Designing a minibinder for a YbaB/EbfC family protein

The target is a YbaB/EbfC family DNA-binding protein from Mycetocola: MIQDPDEVLAGIDEDVRRAERRMAAQAQLVETMGQLRGIATDRGRDITVEVDTSGAITNLKLTDRATALGGTKLAPEILRVVADARGNLQEQMLASAQELLGEDDPALGALRAEVEDHRERQERAAGFHGEGLRVDGPRLGGPRPGGPRLGDPR

The starting binder is: SNEALEEIYDDFREFLKELLKLKHEVIREEDPEEAAELIEEIYDAFRDYKKKLEDELEEFKDVDPLVAFAIYFLIGLVDALVDSFERRLREEYR

Co-folded model of the target and the binder:
Amino acid sequence: MIQDPDEVLAGIDEDVRRAERRMAAQAQLVETMGQLRGIATDRGRDITVEVDTSGAITNLKLTDRATALGGTKLAPEILRVVADARGNLQEQMLASAQELLGEDDPALGALRAEVEDHRERQERAAGFHGEGLRVDGPRLGGPRPGGPRLGDPR
Amino acid sequence: SNEALEEIYDDFREFLKELLKLKHEVIREEDPEEAAELIEEIYDAFRDYKKKLEDELEEFKDVDPLVAFAIYFLIGLVDALVDSFERRLREEYR
Repeated sequence: MIQDPDEVLAGIDEDVRRAERRMAAQAQLVETMGQLRGIATDRGRDITVEVDTSGAITNLKLTDRATALGGTKLAPEILRVVADARGNLQEQMLASAQELLGEDDPALGALRAEVEDHRERQERAAGFHGEGLRVDGPRLGGPRPGGPRLGDPR
Repeated sequence: SNEALEEIYDDFREFLKELLKLKHEVIREEDPEEAAELIEEIYDAFRDYKKKLEDELEEFKDVDPLVAFAIYFLIGLVDALVDSFERRLREEYR
């Protein structure tokens, strides 16, 4: 049992104040991350998509060559590039979080799992349909974890 | 998603207030066995709140990555609080 509960519990006051300061600092950084945009293009550079953190498409560019595919073929390709743009955004958010917290912070584990799950779903969809849809050159972009460290709040 | 973030941060502040309330109850308790039961309530509060955050994370992880990321941060803060609380108990009781 506690012999000096006042000392233990004064330490809890300090811990709570520190947690609140860390939350406030992280809330500021989360707001900064909200300005990130995901961008992707297809292999032929015929489709370019930009998304925001709400998942909304903020820009869509199509070449004349893309429009020549016809709507039936073009629509699924656009959806694929949208998914790629969203995956790229998730990677940027993870990189920013790693910069903030350091690569080894245990808070990153669940976020890394989410980024990997998204990448796997996109690769599985591309692999199953990629043989039937496109025979293209090298891929443009894909999820990439990593980035510089961000400082700790103190 | 600004409304979701605001609610999540407000809930964390409310959790911190609950924790401080339980702390004051432990300070006032003179009976060591009652104090131990109150300390168990603090651990229960940590566990229950962390589970709430984990459930919210499942809700948002495929919907709003920014909100999901904010929840990841808060889970990390809860874990750090638990670790510090346990460390203080070991050092003081020892």

Nothing here was measured; every structure and every effect on binding comes from a model.

On the binder's first helix, Y9 rests against target M23 and A27, and F12 against M23. Judge the Y9W+F12I variant: does binding drop?

Prediction: Yes, it drops, so the starting design remains the current lead. W9 also reaches target Q26 and V30 and I12 keeps M23, but the binder moves, and its R13 and L16 lose their contacts. The reshaped helix face may fit less well, though neither substitution can be blamed alone.

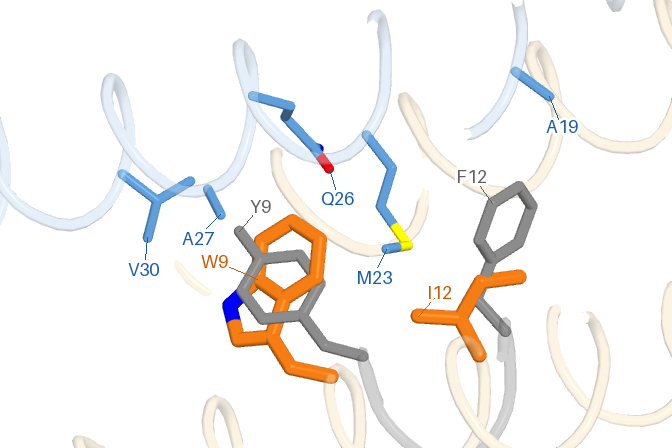
Y9W+F12I near target M23, Q26, A27 and V30, with old side chains gray, new ones orange and target residues blue. Each close-up shows one of several predicted models, with close polar atoms joined by dashes; some don't hold up in repeat predictions, and the text doesn't count them.

Binder K23 touches target L9 and I12 and forms a salt bridge with D13. What is the expected outcome of K23H?

Prediction: Probably unchanged binding. H23 keeps only I12, while the binder's neighboring H24 hydrogen-bonds to D13, perhaps making up for the lost bridge.

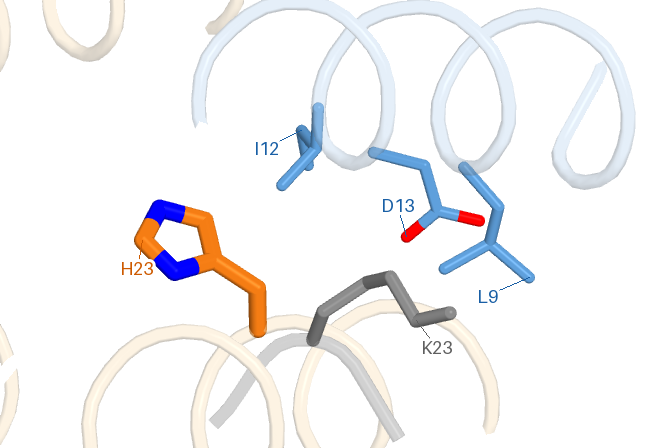
K23H with target L9, I12 and D13.

Binder L16 lies against target V16 and E20, and S84, on the third helix, hydrogen-bonds to D15. What does L16M+S84T do to the strength of the complex?

Prediction: Nothing notable. M16 keeps leucine's partners, and T84 touches D15 without the hydrogen bond, suggesting that bond is dispensable.

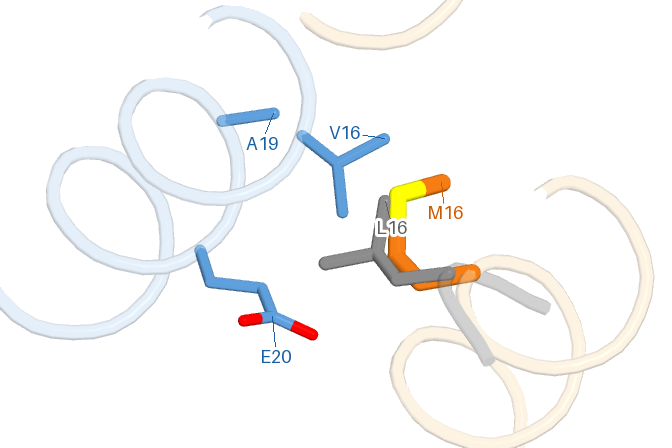
L16M beside target V16, A19 and E20.

What verdict would you give S84D, which replaces that same hydrogen-bonding serine with an acid?

Prediction: Neutral; binding is flat. In a shifted complex, D84 sits near the like charge of target D15 but forms a salt bridge with R18. Repulsion and attraction may cancel.

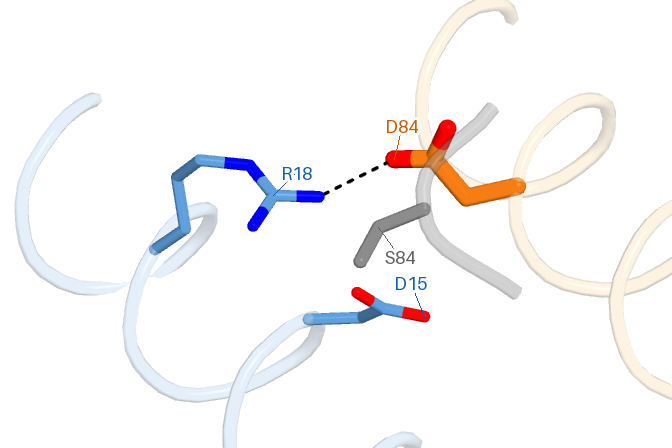
S84D with target D15 and R18.

Binder L20 touches target V16. Judge the L20A variant: does binding drop?

Prediction: No, it holds steady. The binder repositions and the short alanine has no lasting target contact, so leucine's bulk appears unnecessary here.

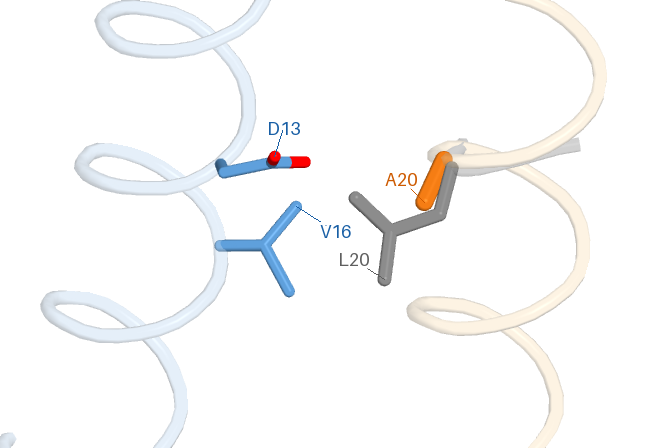
L20A near target D13 and V16.

Binder L16 meets target V16 and E20, while L89, late in the third helix, only grazes V8. What is the expected outcome of L16A+L89W?

Prediction: Probably unchanged binding. A16 nearly lets go of its partners, but W89 reaches target I2 and binder F12 picks up E20. The gains may offset the loss.

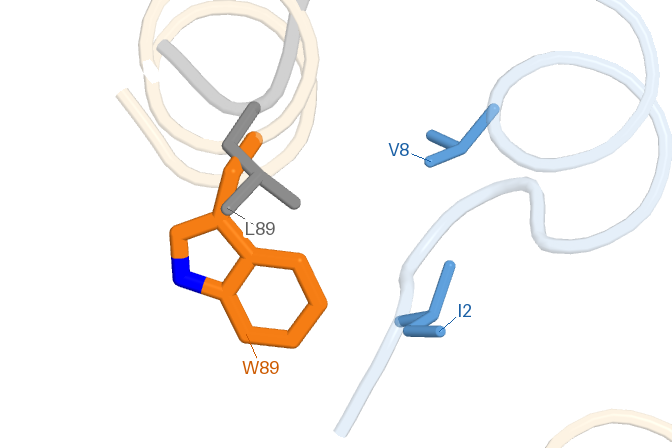
L89W with target I2 and V8.

Binder Y9 contacts target M23 and A27, and K61, on the second helix, just brushes E114. What does Y9F+K61Y do to the strength of the complex?

Prediction: Nothing notable. The binder shifts, F9 keeps both partners and adds Q26, and Y61 remains marginal. The Y9 hydroxyl seems to matter little.

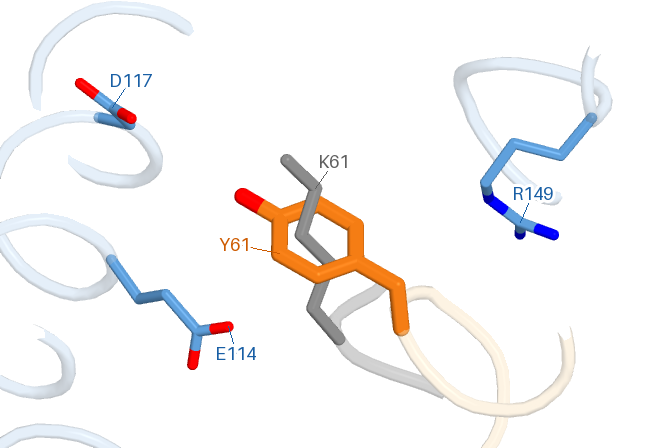
K61Y near target E114, D117 and R149.

Binder L20 touches target V16, and F73, on the third helix, meets Q26 and L101. What verdict would you give L20V+F73M?

Prediction: Favorable; binding goes up, and this variant becomes the current lead. V20 keeps V16, while M73 retains Q26 and trades L101 for L29. As the binder settles differently, its A70 reaches target V30 and its L77 reaches Q26. Flexible methionine may let the helix seat better than a rigid ring does, but the two substitutions share the credit.

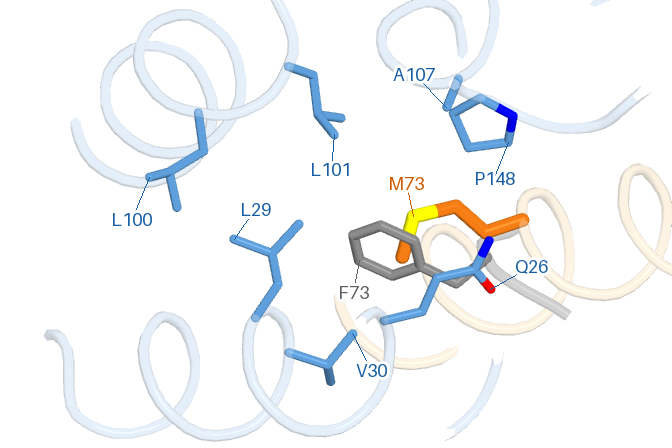
F73M among target Q26, L29, V30 and L101.

Binder M73 now lies against target Q26 and L29, while nearby A80 has no consistent partner. Judge the M73F+A80G variant: does binding drop?

Prediction: Yes, it drops, and the current lead stays. F73 exchanges L29 for A107, and the contacts just gained by binder A70 and L77 disappear. That fits a preference for methionine, although G80, also without a partner, could destabilize the helix.

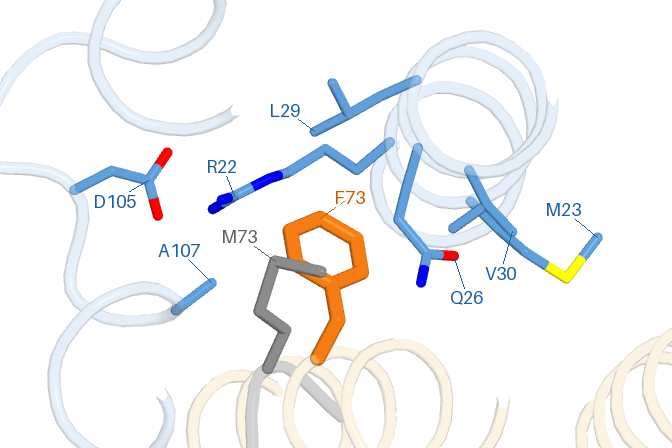
M73F among target Q26, L29, V30 and A107.

Binder K61 makes only glancing contact with target E114. What is the expected outcome of K61R?

Prediction: Probably improved binding, and the substitution joins the current lead. R61 forms a salt bridge with E114, and in the shifted complex binder D62 forms another with target R121. Arginine's long reach and broad charged tip likely secure a pairing that lysine and tyrosine missed.

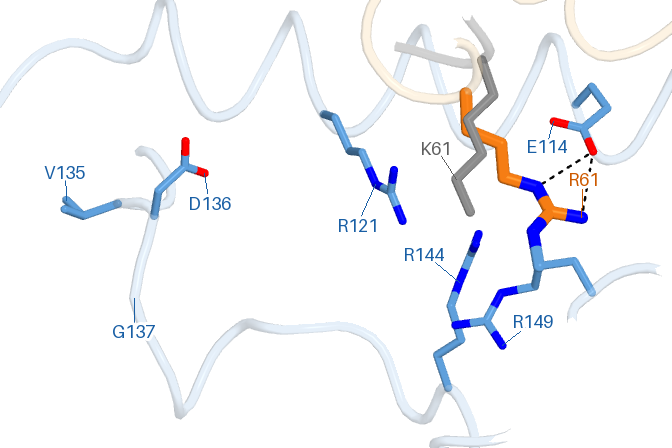
K61R with target E114 and R121.

In the current lead, binder K23 touches target I12, and F69 meets A107 and L111. What does K23E+F69L do to the strength of the complex?

Prediction: Nothing notable, so neither is kept. Both new residues hold the same partners, and binder H24 again hydrogen-bonds to target D13. Leucine seems an adequate hydrophobic stand-in for the ring.

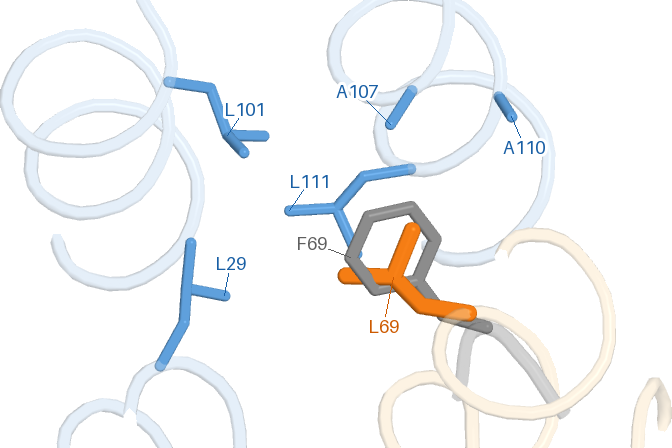
F69L near target A107, A110 and L111.

Binder L81, on the third helix, sits against target D15 and A19. What verdict would you give L81R?

Prediction: Unfavorable; binding goes down. Rather than pairing with D15, R81 loses both contacts and ends up near the positive target R18. The binder moves, breaking the bridge from its D62 to target R121. Lost packing and charge repulsion are the likely causes.

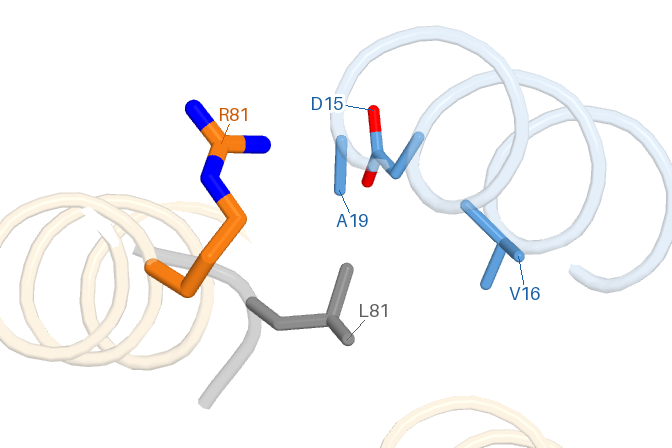
L81R near target D15, V16 and A19.

A turn away, binder L77 nestles against target R22, M23 and Q26. Judge the L77F variant: does binding drop?

Prediction: Yes, sharply. F77 keeps R22 and gains A19 but loses M23 and Q26, and the displaced binder gives up several first-helix contacts. The ring is probably too bulky for this central site.

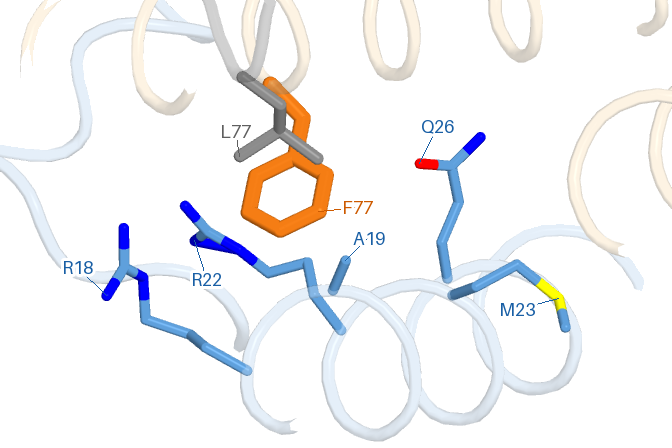
L77F with target A19, R22, M23 and Q26.

Binder Y72 touches target A110, and L77 still meets R22, M23 and Q26. What is the expected outcome of Y72F+L77W?

Prediction: Probably greatly diminished binding. F72 adds target L111 and E114, while W77 reaches L101 and A107 and hydrogen-bonds to Q26. Yet W77 loses M23, the binder shifts, and its D62 parts from target R121. Given L77F, the large ring at 77 is the likelier culprit, despite its new contacts.

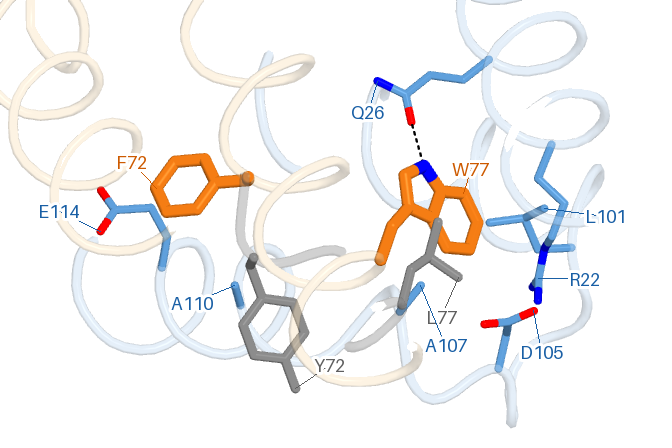
Y72F+L77W near target R22, Q26, L101, A107 and A110.

Binder L57, on the second helix, scarcely reaches target E114. What does L57I do to the strength of the complex?

Prediction: Nothing notable. I57 merely skims E114 and L150, as suits a peripheral position. Binder K23 regains its bridge to target D13, without evident benefit.

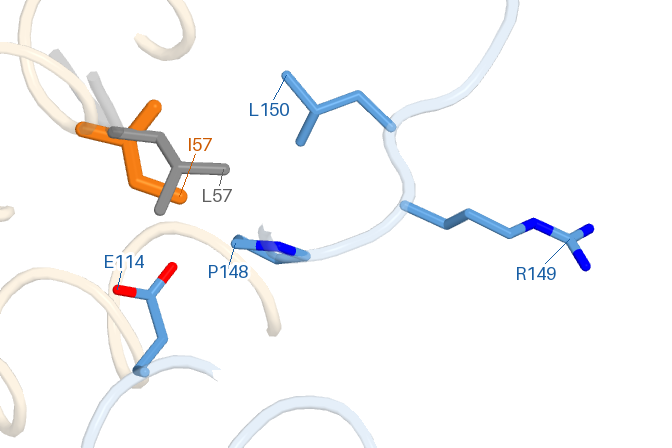
L57I near target E114 and L150.

What verdict would you give Y72T, which shrinks the binder tyrosine lying against target A110?

Prediction: Favorable; binding goes up, making this the current lead. T72 contacts both A110 and L111. The binder shifts, its K23 bridging to target D13 and its R61 still pairing with E114, although R61 now nears target R121 and the D62 bridge is lost. The smaller side chain may let the helices sit closer.

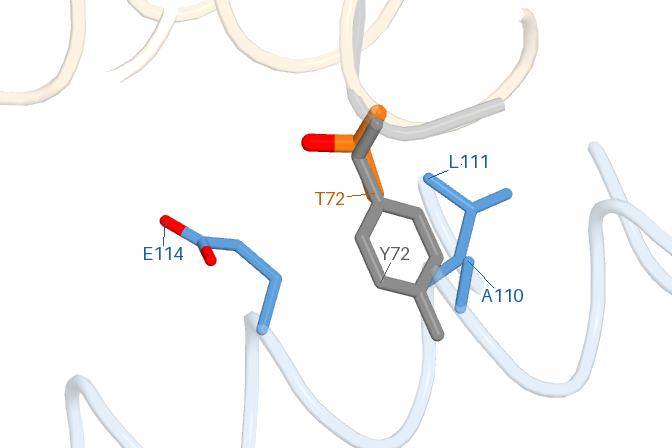
Y72T with target A110, L111 and E114, the old binder overlaid on the new pose.

The best design overall carries L20V+K61R+Y72T+F73M and has a confidently modelled interface, with far better predicted binding than the start: SNEALEEIYDDFREFLKELVKLKHEVIREEDPEEAAELIEEIYDAFRDYKKKLEDELEEFRDVDPLVAFAITMLIGLVDALVDSFERRLREEYR

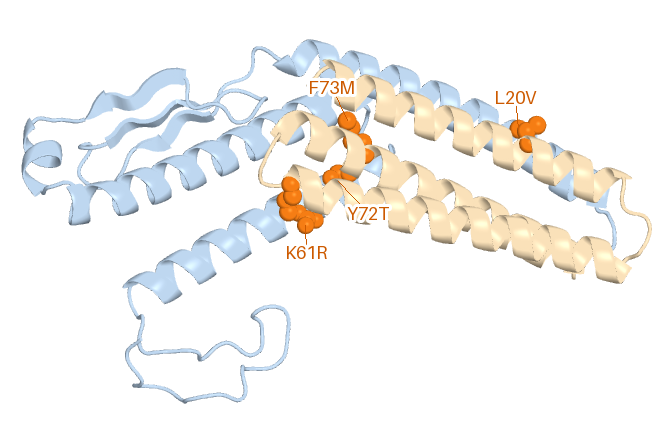
The whole final complex, with the target pale blue, the binder pale orange and side chains that differ from the start as orange spheres.

What does this target want from a binder?

The predictions favor a largely hydrophobic face on two helices. Binder Y9, F12, L16 and V20 line the target helix from V16 to A27, while L66, F69, M73, L77 and L81 cover target residues from D15 to M33 and, through 69 and 73, L111. They favor leucine at 77 and 81, compact threonine at 72, arginine at 61 to pair with target E114 and, less certainly, methionine at 73. Binder positions 16, 20, 23, 57 and 84 look tolerant of the changes tried.

The models argue against aromatic rings at 77, positive charge at 81 near target R18, and the pairs Y9W+F12I and M73F+A80G. On this surface, a side chain that fits appears to be worth more than a larger one that reaches further.